Student: What is the methionine that sits in the middle of this binding site?

Tutor: It lies on a strand of the target, an EF-hand domain-containing protein from Macrostomum lignano, with aromatic side chains nearby and a helix alongside.

Student: I have the two sequences.

The target is: MPRALPKKTPHRSCTTRFCHFALELKMEAFKEAWVDIDSEQRGKIETSEFVRYLQTKGHDDVFIDKWRQVFDADDAGEITLETYCDVLDIRPEELQSAKSLLNDVKYVSGDMPMDWQEKVVKVTKDVLAMPNLKLSDLSKQIKIALDRAYGNLWHVMVAYGQFSCYFGFQPGFSYIFKIGKQVFIVFKTPQT

The starting minibinder is: QLADARIRLIQDERGNITRIIVTVGDKREVHDVPDSDDDVPVTITMRDDDGNVVLLLHAVFRRR

Predicted starting complex, target first:
Amino acid sequence: MPRALPKKTPHRSCTTRFCHFALELKMEAFKEAWVDIDSEQRGKIETSEFVRYLQTKGHDDVFIDKWRQVFDADDAGEITLETYCDVLDIRPEELQSAKSLLNDVKYVSGDMPMDWQEKVVKVTKDVLAMPNLKLSDLSKQIKIALDRAYGNLWHVMVAYGQFSCYFGFQPGFSYIFKIGKQVFIVFKTPQT
Amino acid sequence: QLADARIRLIQDERGNITRIIVTVGDKREVHDVPDSDDDVPVTITMRDDDGNVVLLLHAVFRRR
């Protein structure tokens, strides 16, 4: 059993979870792998490139062999974009969108699924692109935009520095990420 | 240094944020979130003993 959430809250439906900074490797790592390997956007990669990439990232042979067999089940020696997306159950546009939208975004922590991470980053970047926005208003404008687009109740903090952070949030709605030196802490709590 | 500051959000049983506590070593700032409908902007700057900024936090909170 994974220990990412070792202590569930006493709430009857697990509607609140507590975040402590944890580095997690999820489907985002496989999306990153494709983008890094297929940098010329040829729409295919060699299976040997995929294996070497995972070796460079420090994965053991059991993990690598499992995923090699999943992505190249026919032992064709190559993995097409179509096959990669079918295995991950995503559309090719999600890889292209993730590459351009998230290319300068560093994941820090959270349990937010990728489609929500993309929604949050898009709102964040739209706010960052506003002319004459004061930095002290950045967190407020992101919060307002998220509440308007996706319902209440969002909380947003923007931080600079080294820190740990502890807070409760609605399961699936916690995301901490970096753009440059700015750390964005974005989470949702249930509206009551 | 990896993590010099600790940010703790104090939440009621419904998850509403009522207080922000930030500590660095012996230094501590406490910000109460007022019981109002207005958004409350908060800026917290924490410094080490040499006066260097170790955390700059811009946040907005509202209790419902």

How do they meet?

Tutor: Every structure and effect here comes from comparing computed models, and none is measured. Binder strand 1 pairs with the target strand around Ser164 and Tyr166, while binder strand 5 pairs along Val158 and Tyr160. That methionine, Met157, touches both. The binder has 64 residues, so any higher number belongs to the target, and all mutations are in the binder.

Student: What does R14F do?

Tutor: Computed binding stays about level. Arg14, in a binder loop, rests against the target's Thr192, whereas phenylalanine only grazes it, so this contact seems to matter little. The starting design remains the current lead.

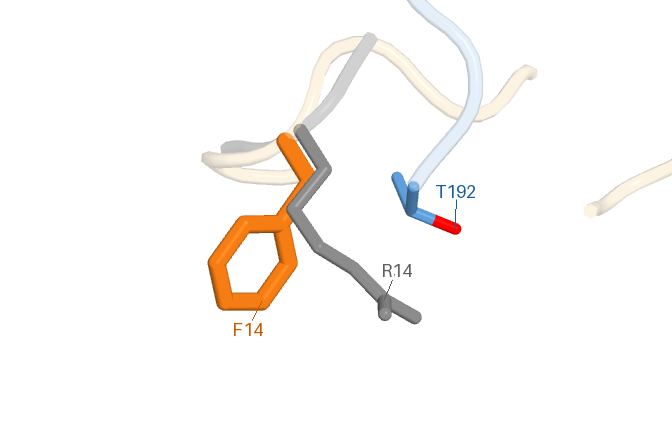
R14F near the target's Thr192, with the old side chain gray, the new one orange and target residues blue. Each close-up shows one of several predicted models, with close polar atoms joined by dashes; the text goes by what most predictions agree on, which may be fewer bonds.

Student: And L9I with I17M?

Tutor: The pair is predicted to diminish binding. Leu9 on strand 1 normally packs against Met157, Phe167 and Phe187, and Ile17 in a loop meets His155 and Phe187. Both replacements are hydrophobic but differently shaped. The design has no reliable placement, so neither can be singled out, and both are dropped.

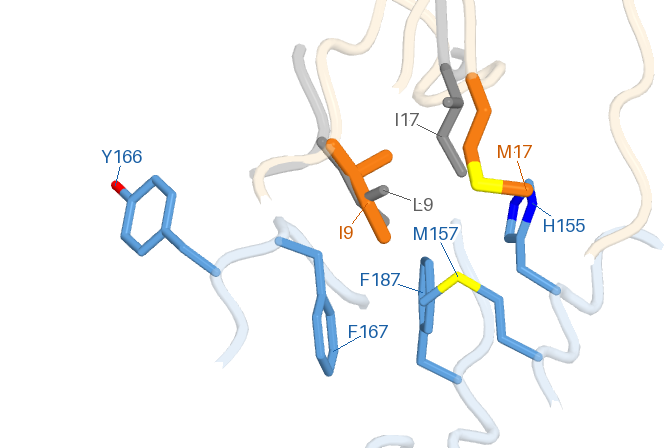
L9I and I17M with the target's His155, Met157, Tyr166, Phe167 and Phe187.

Student: What about L55F and H58F, on strand 5?

Tutor: Computed binding goes up, and this design becomes the current lead. Leu55 touched only Phe163, while Phe55 also reaches Ala159, Tyr160 and Gly161. Phe58 keeps the histidine's contact with Ser136 and backbone pairing with Val158, adding packing on Leu135 and Tyr160 and a hydrogen bond from its backbone to Ser139. Binder Ile7 now meets Met157 too. The broad nonpolar rings probably cover more surface, though their shares cannot be separated.

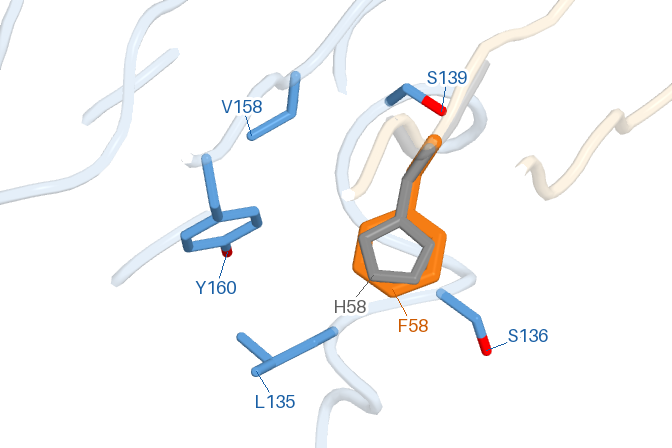
H58F with the target's Leu135, Ser136, Ser139, Val158 and Tyr160.

Student: How do D39Y and V60Y fare?

Tutor: They are expected to hurt, and the current lead stands. Loop residue Asp39 has a salt bridge to the target's Lys143, but Tyr39 finds no lasting contact. Tyr60 still lies against Ser139, Lys140 and Lys143 on the helix, yet lacks valine's backbone pairing with Val156. Phe58's bond to Ser139 also goes. Lost charge pairing or crowding beside the helix could be responsible.

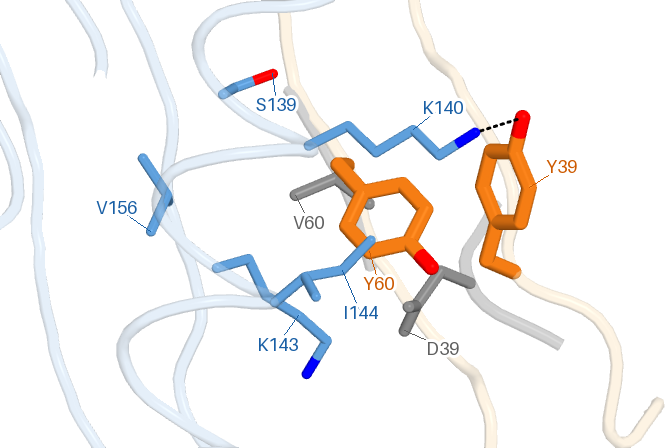
V60Y and D39Y with the target's Ser139, Lys140, Lys143, Ile144 and Val156.

Student: What happens with the charge reversal R62E?

Tutor: It is predicted to boost binding, and joins the current lead. Arg62, just past strand 5, puts a positive charge near the target's Lys143. Glutamate forms a salt bridge there instead, keeps the packing on Leu153, and bonds through its backbone to His155. Replacing repulsion with attraction apparently outweighs its closeness to the negative Asp147, along with the loss of Asp39's bridge and of Ile7's contact with Met157.

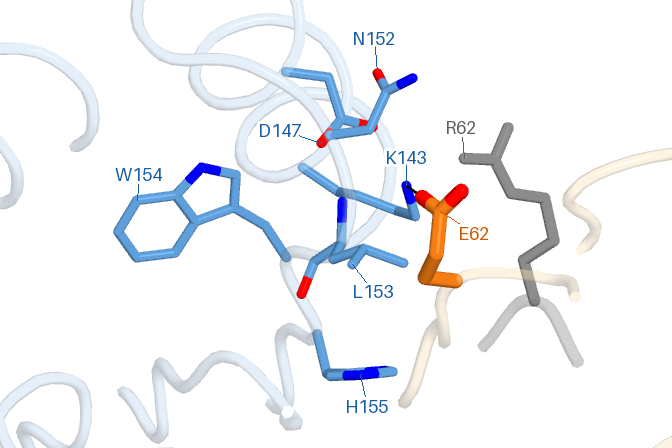
R62E with the target's Lys143, Asp147, Leu153 and His155.

Student: And F55Y together with A59G?

Tutor: Computed binding goes down sharply, so both are discarded. No dependable pose emerges. Tyrosine adds a hydroxyl to the ring lying by Tyr160 and Phe163, while glycine removes the methyl group touching Met157 and tends to loosen a strand. Either could be costly.

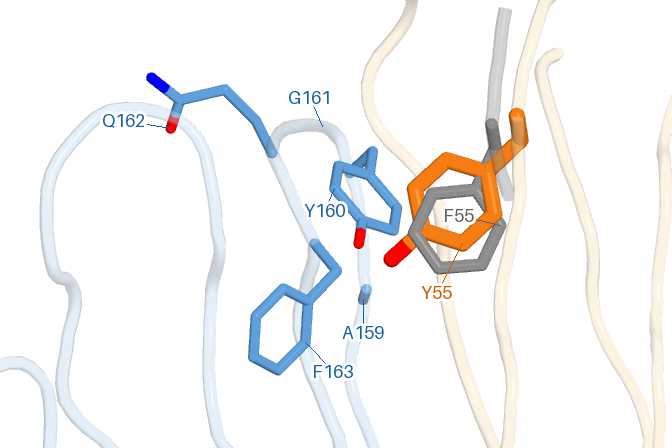
F55Y with the target's Ala159, Tyr160, Gly161, Gln162 and Phe163.

Student: What about A59D and E62D?

Tutor: A large drop in binding is predicted, and the current lead is unchanged. The pose is uncertain, leaving only inference. Asp59 would place a charge against the nonpolar Met157, and Asp62, shorter than glutamate, might struggle to reach Lys143.

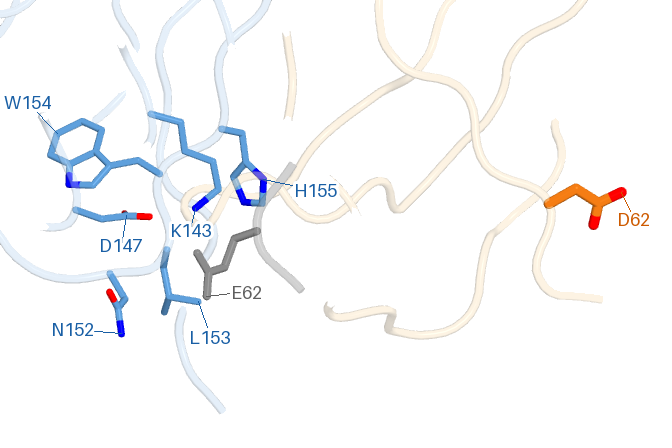
E62D, with the variant laid onto the earlier design's pose, near the target's Lys143, Asp147, Leu153 and His155.

Student: What does L9I do alone?

Tutor: It is expected to hurt badly, so leucine stays. Ile9 preserves the backbone pairing with Tyr166 and the packing on Met157 and Phe167, but misses Phe187. Binder Asp4 also loses touch with Gln162. Isoleucine branches closer to the backbone than leucine, which suggests that this hydrophobic patch is particular about shape.

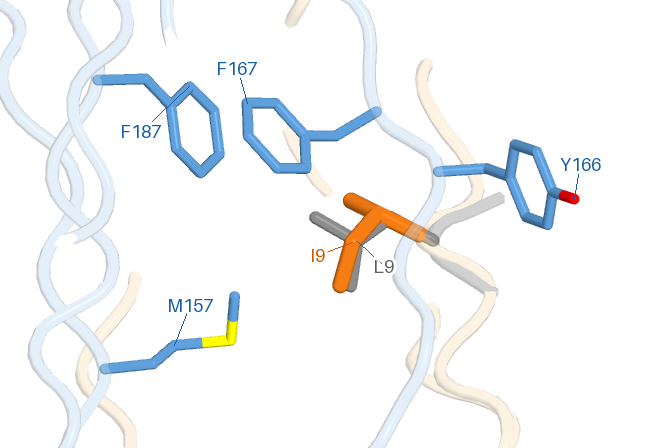
L9I with the target's Met157, Tyr166, Phe167 and Phe187.

Student: And V60E, beside the target's lysines?

Tutor: Computed binding goes down steeply, and valine is retained. Glu60 touches the same Ser139, Lys140 and Lys143 and still pairs with Val156, so the contacts do not explain the fall. No salt bridge appears, however. Perhaps a charge is partly buried without compensation, where compact, strand-favoring valine sits more easily than glutamate or tyrosine.

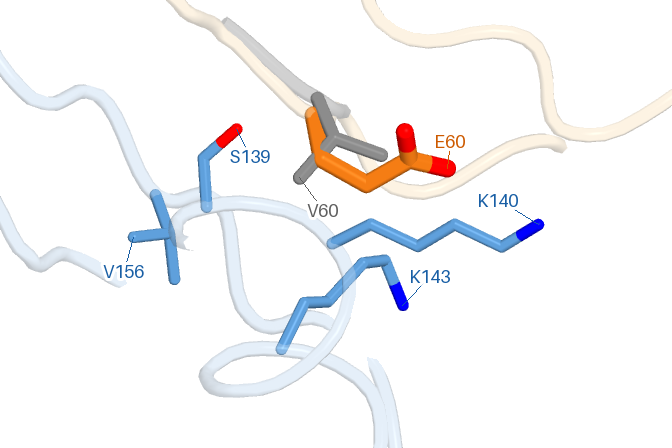
V60E with the target's Ser139, Lys140, Lys143 and Val156.

Student: How about D4L and R6L?

Tutor: Together they are predicted to diminish binding greatly, and neither is kept. Leu4, just before strand 1, adds Phe163 to the Gln162 contact that aspartate had. Position 6 only brushes Ser164 either way, and Asp39 regains its bridge to Lys143. These contacts leave the result unexplained, and show that touching more of the target need not help.

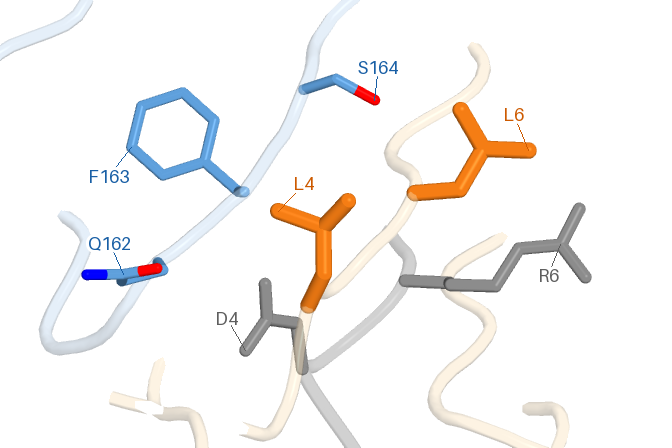
D4L and R6L with the target's Gln162, Phe163 and Ser164.

Student: What do A5I and A59V do?

Tutor: They are expected to hurt severely, so the current lead keeps both alanines. Ala5 lies against Phe163 while its backbone pairs with Gln162 and Ser164, and Ala59 faces Met157. Branched side chains may be too bulky in one or both places, but without a trustworthy pose that is conjecture.

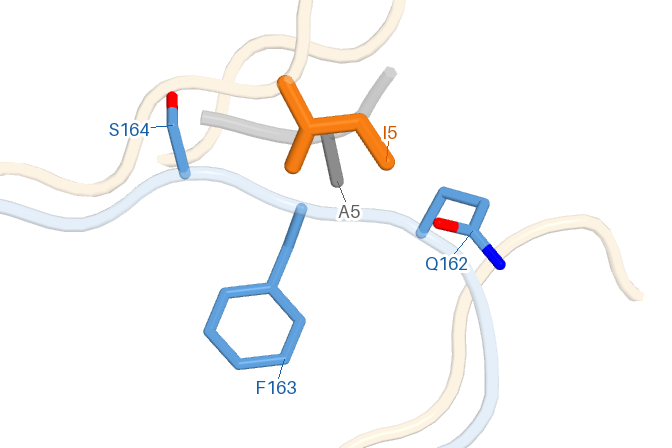
A5I, with the variant laid onto the earlier design's pose, near the target's Gln162, Phe163 and Ser164.

Student: And R8Q with F61R?

Tutor: Computed binding goes far down, no convincing placement is found, and the pair is set aside. Arg8 on strand 1 hardly reaches Tyr166, whereas Phe61 on strand 5 packs against His155 and Met157. Putting a charge in place of that ring looks the likelier cause, although it is not isolated.

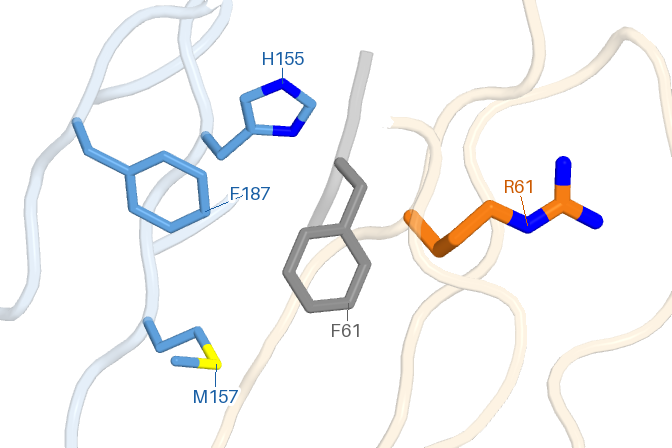
F61R with the target's His155, Met157 and Phe187.

Student: What about D39W and A59I?

Tutor: This design is predicted to diminish binding substantially and is not carried forward. Trp39 spreads over Lys140, Lys143 and Ile144, where aspartate touched just Lys140, and Ile59 still meets Met157. But binder Phe61 loses Met157, Ile17 loses Phe187, and Val60 no longer pairs with Val156. Extra bulk may be prying the surfaces apart. Designs with glycine, aspartate, valine or isoleucine at 59 all do poorly, hinting that alanine fits closely, though each carries another mutation.

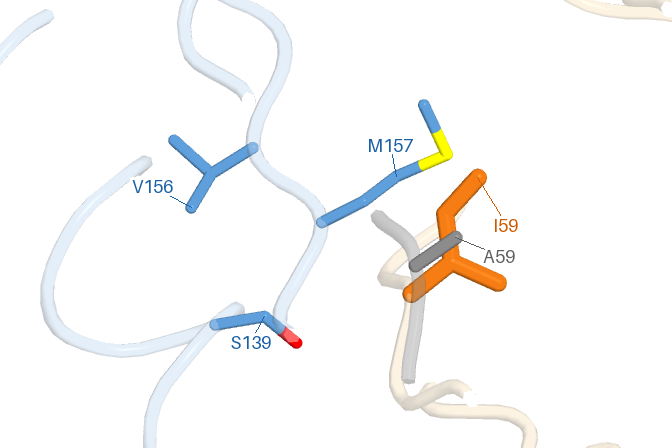
A59I with the target's Ser139, Val156 and Met157.

Student: How do R8H and L9M compare with the current lead?

Tutor: Computed binding goes down, so it stays in place. His8 packs against Tyr166, which arginine barely reached, and Met9 keeps all of leucine's partners, including Phe187. Elsewhere Asp39 gains contact with Lys143, and Phe55 loses Tyr160. The cause is unclear, though flexible methionine may fill the patch less snugly than leucine.

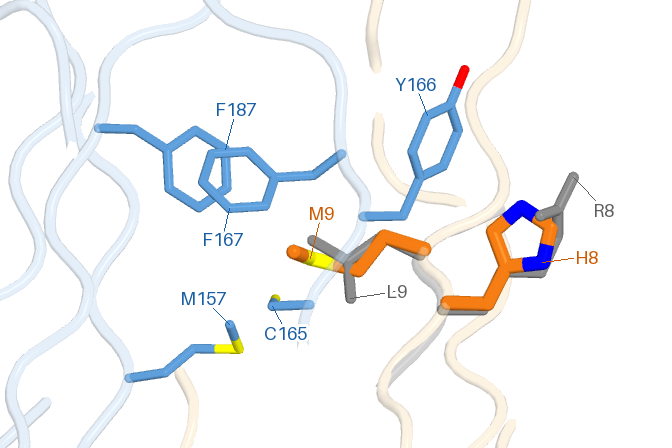
L9M and R8H with the target's Met157, Cys165, Tyr166, Phe167 and Phe187.

Student: And P41T with L56E?

Tutor: These are expected to help, and both enter the current lead. Thr41 on strand 4 has less contact with Lys140 than proline did, while Glu56 keeps leucine's packing and backbone pairing with Tyr160. Asp39 recovers its salt bridge to Lys143, though close to Asp147, and Phe58 lets go of Leu135. Threonine may suit the strand better than proline, but the direct contacts offer little explanation.

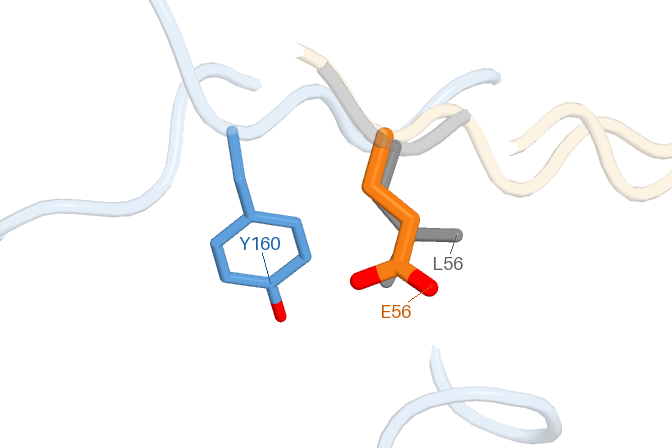
L56E, with the old binder laid onto the new pose, beside the target's Tyr160.

Student: What do F55L and F58L do?

Tutor: A steep fall in binding is predicted, and both phenylalanines stay. The design has no well-defined pose. Leucine is hydrophobic but smaller, and probably cannot match the rings' coverage around Tyr160 and Phe163 or beside Ser136. That agrees with the earlier gain when the rings arrive together, without showing which matters more.

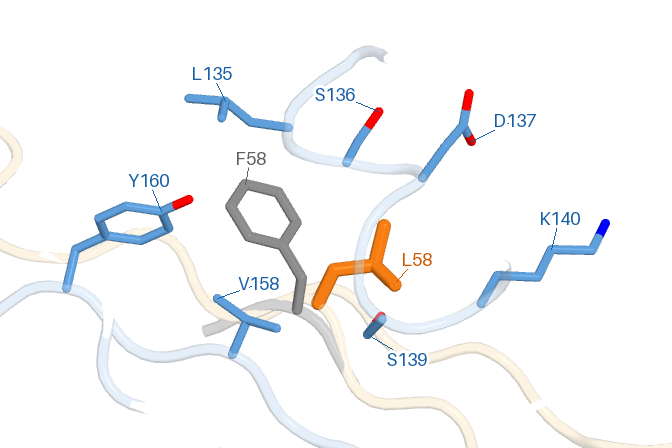
F58L, with the variant laid onto the earlier design's pose, near the target's Leu135, Ser136, Ser139, Val158 and Tyr160.

Student: What about D35A and V42R?

Tutor: Computed binding goes up, making this the current lead. Neither loop position 35 nor position 42 on strand 4 holds a steady target contact, before or after, and binder Arg8 loses its packing on Tyr166. The contacts cannot account for the gain, which might arise from the binder's own fold or charge.

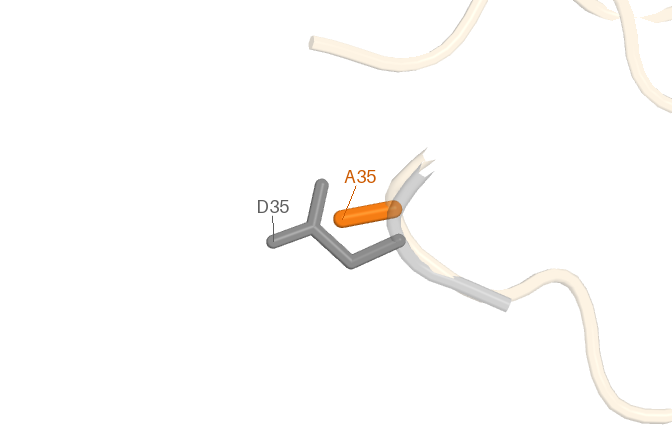
D35A, with no target residue close enough to be drawn.

Student: Which design comes out best overall?

Tutor: That one, carrying L55F, H58F, R62E, P41T, L56E, D35A and V42R. It is predicted to bind far better than the start, with a confidently modelled interface.

Its sequence is: QLADARIRLIQDERGNITRIIVTVGDKREVHDVPASDDDVTRTITMRDDDGNVVFELFAVFERR

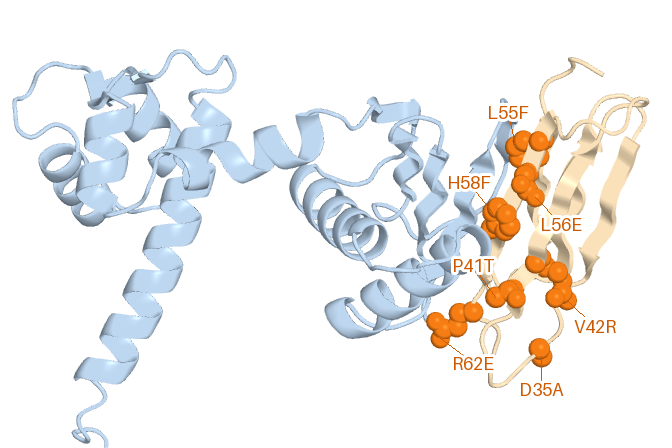
The whole final complex, with the target pale blue, the binder pale orange and side chains that differ from the start as orange spheres.

Student: So what does this target want from a binder?

Tutor: The predictions favor two strands pairing with the target's backbone, through binder positions 5, 7 and 9 on one side and 56, 58 and 60 on the other. Between them, Ile7, Leu9, Leu57, Ala59 and Phe61 give Met157 nonpolar cover, with Leu9 and Ile17 reaching Phe187. They favor phenylalanines at 55 and 58 around Tyr160, compact valine at 60 against the helix, and glutamate at 62 facing Lys143, with Asp39 nearby.

They argue against isoleucine at 9, glutamate at 60 and arginine at 62. Less certainly, since those mutations come in pairs, they disfavor replacing the alanines at 5 and 59, charging position 61, or putting large rings at 39 and 60.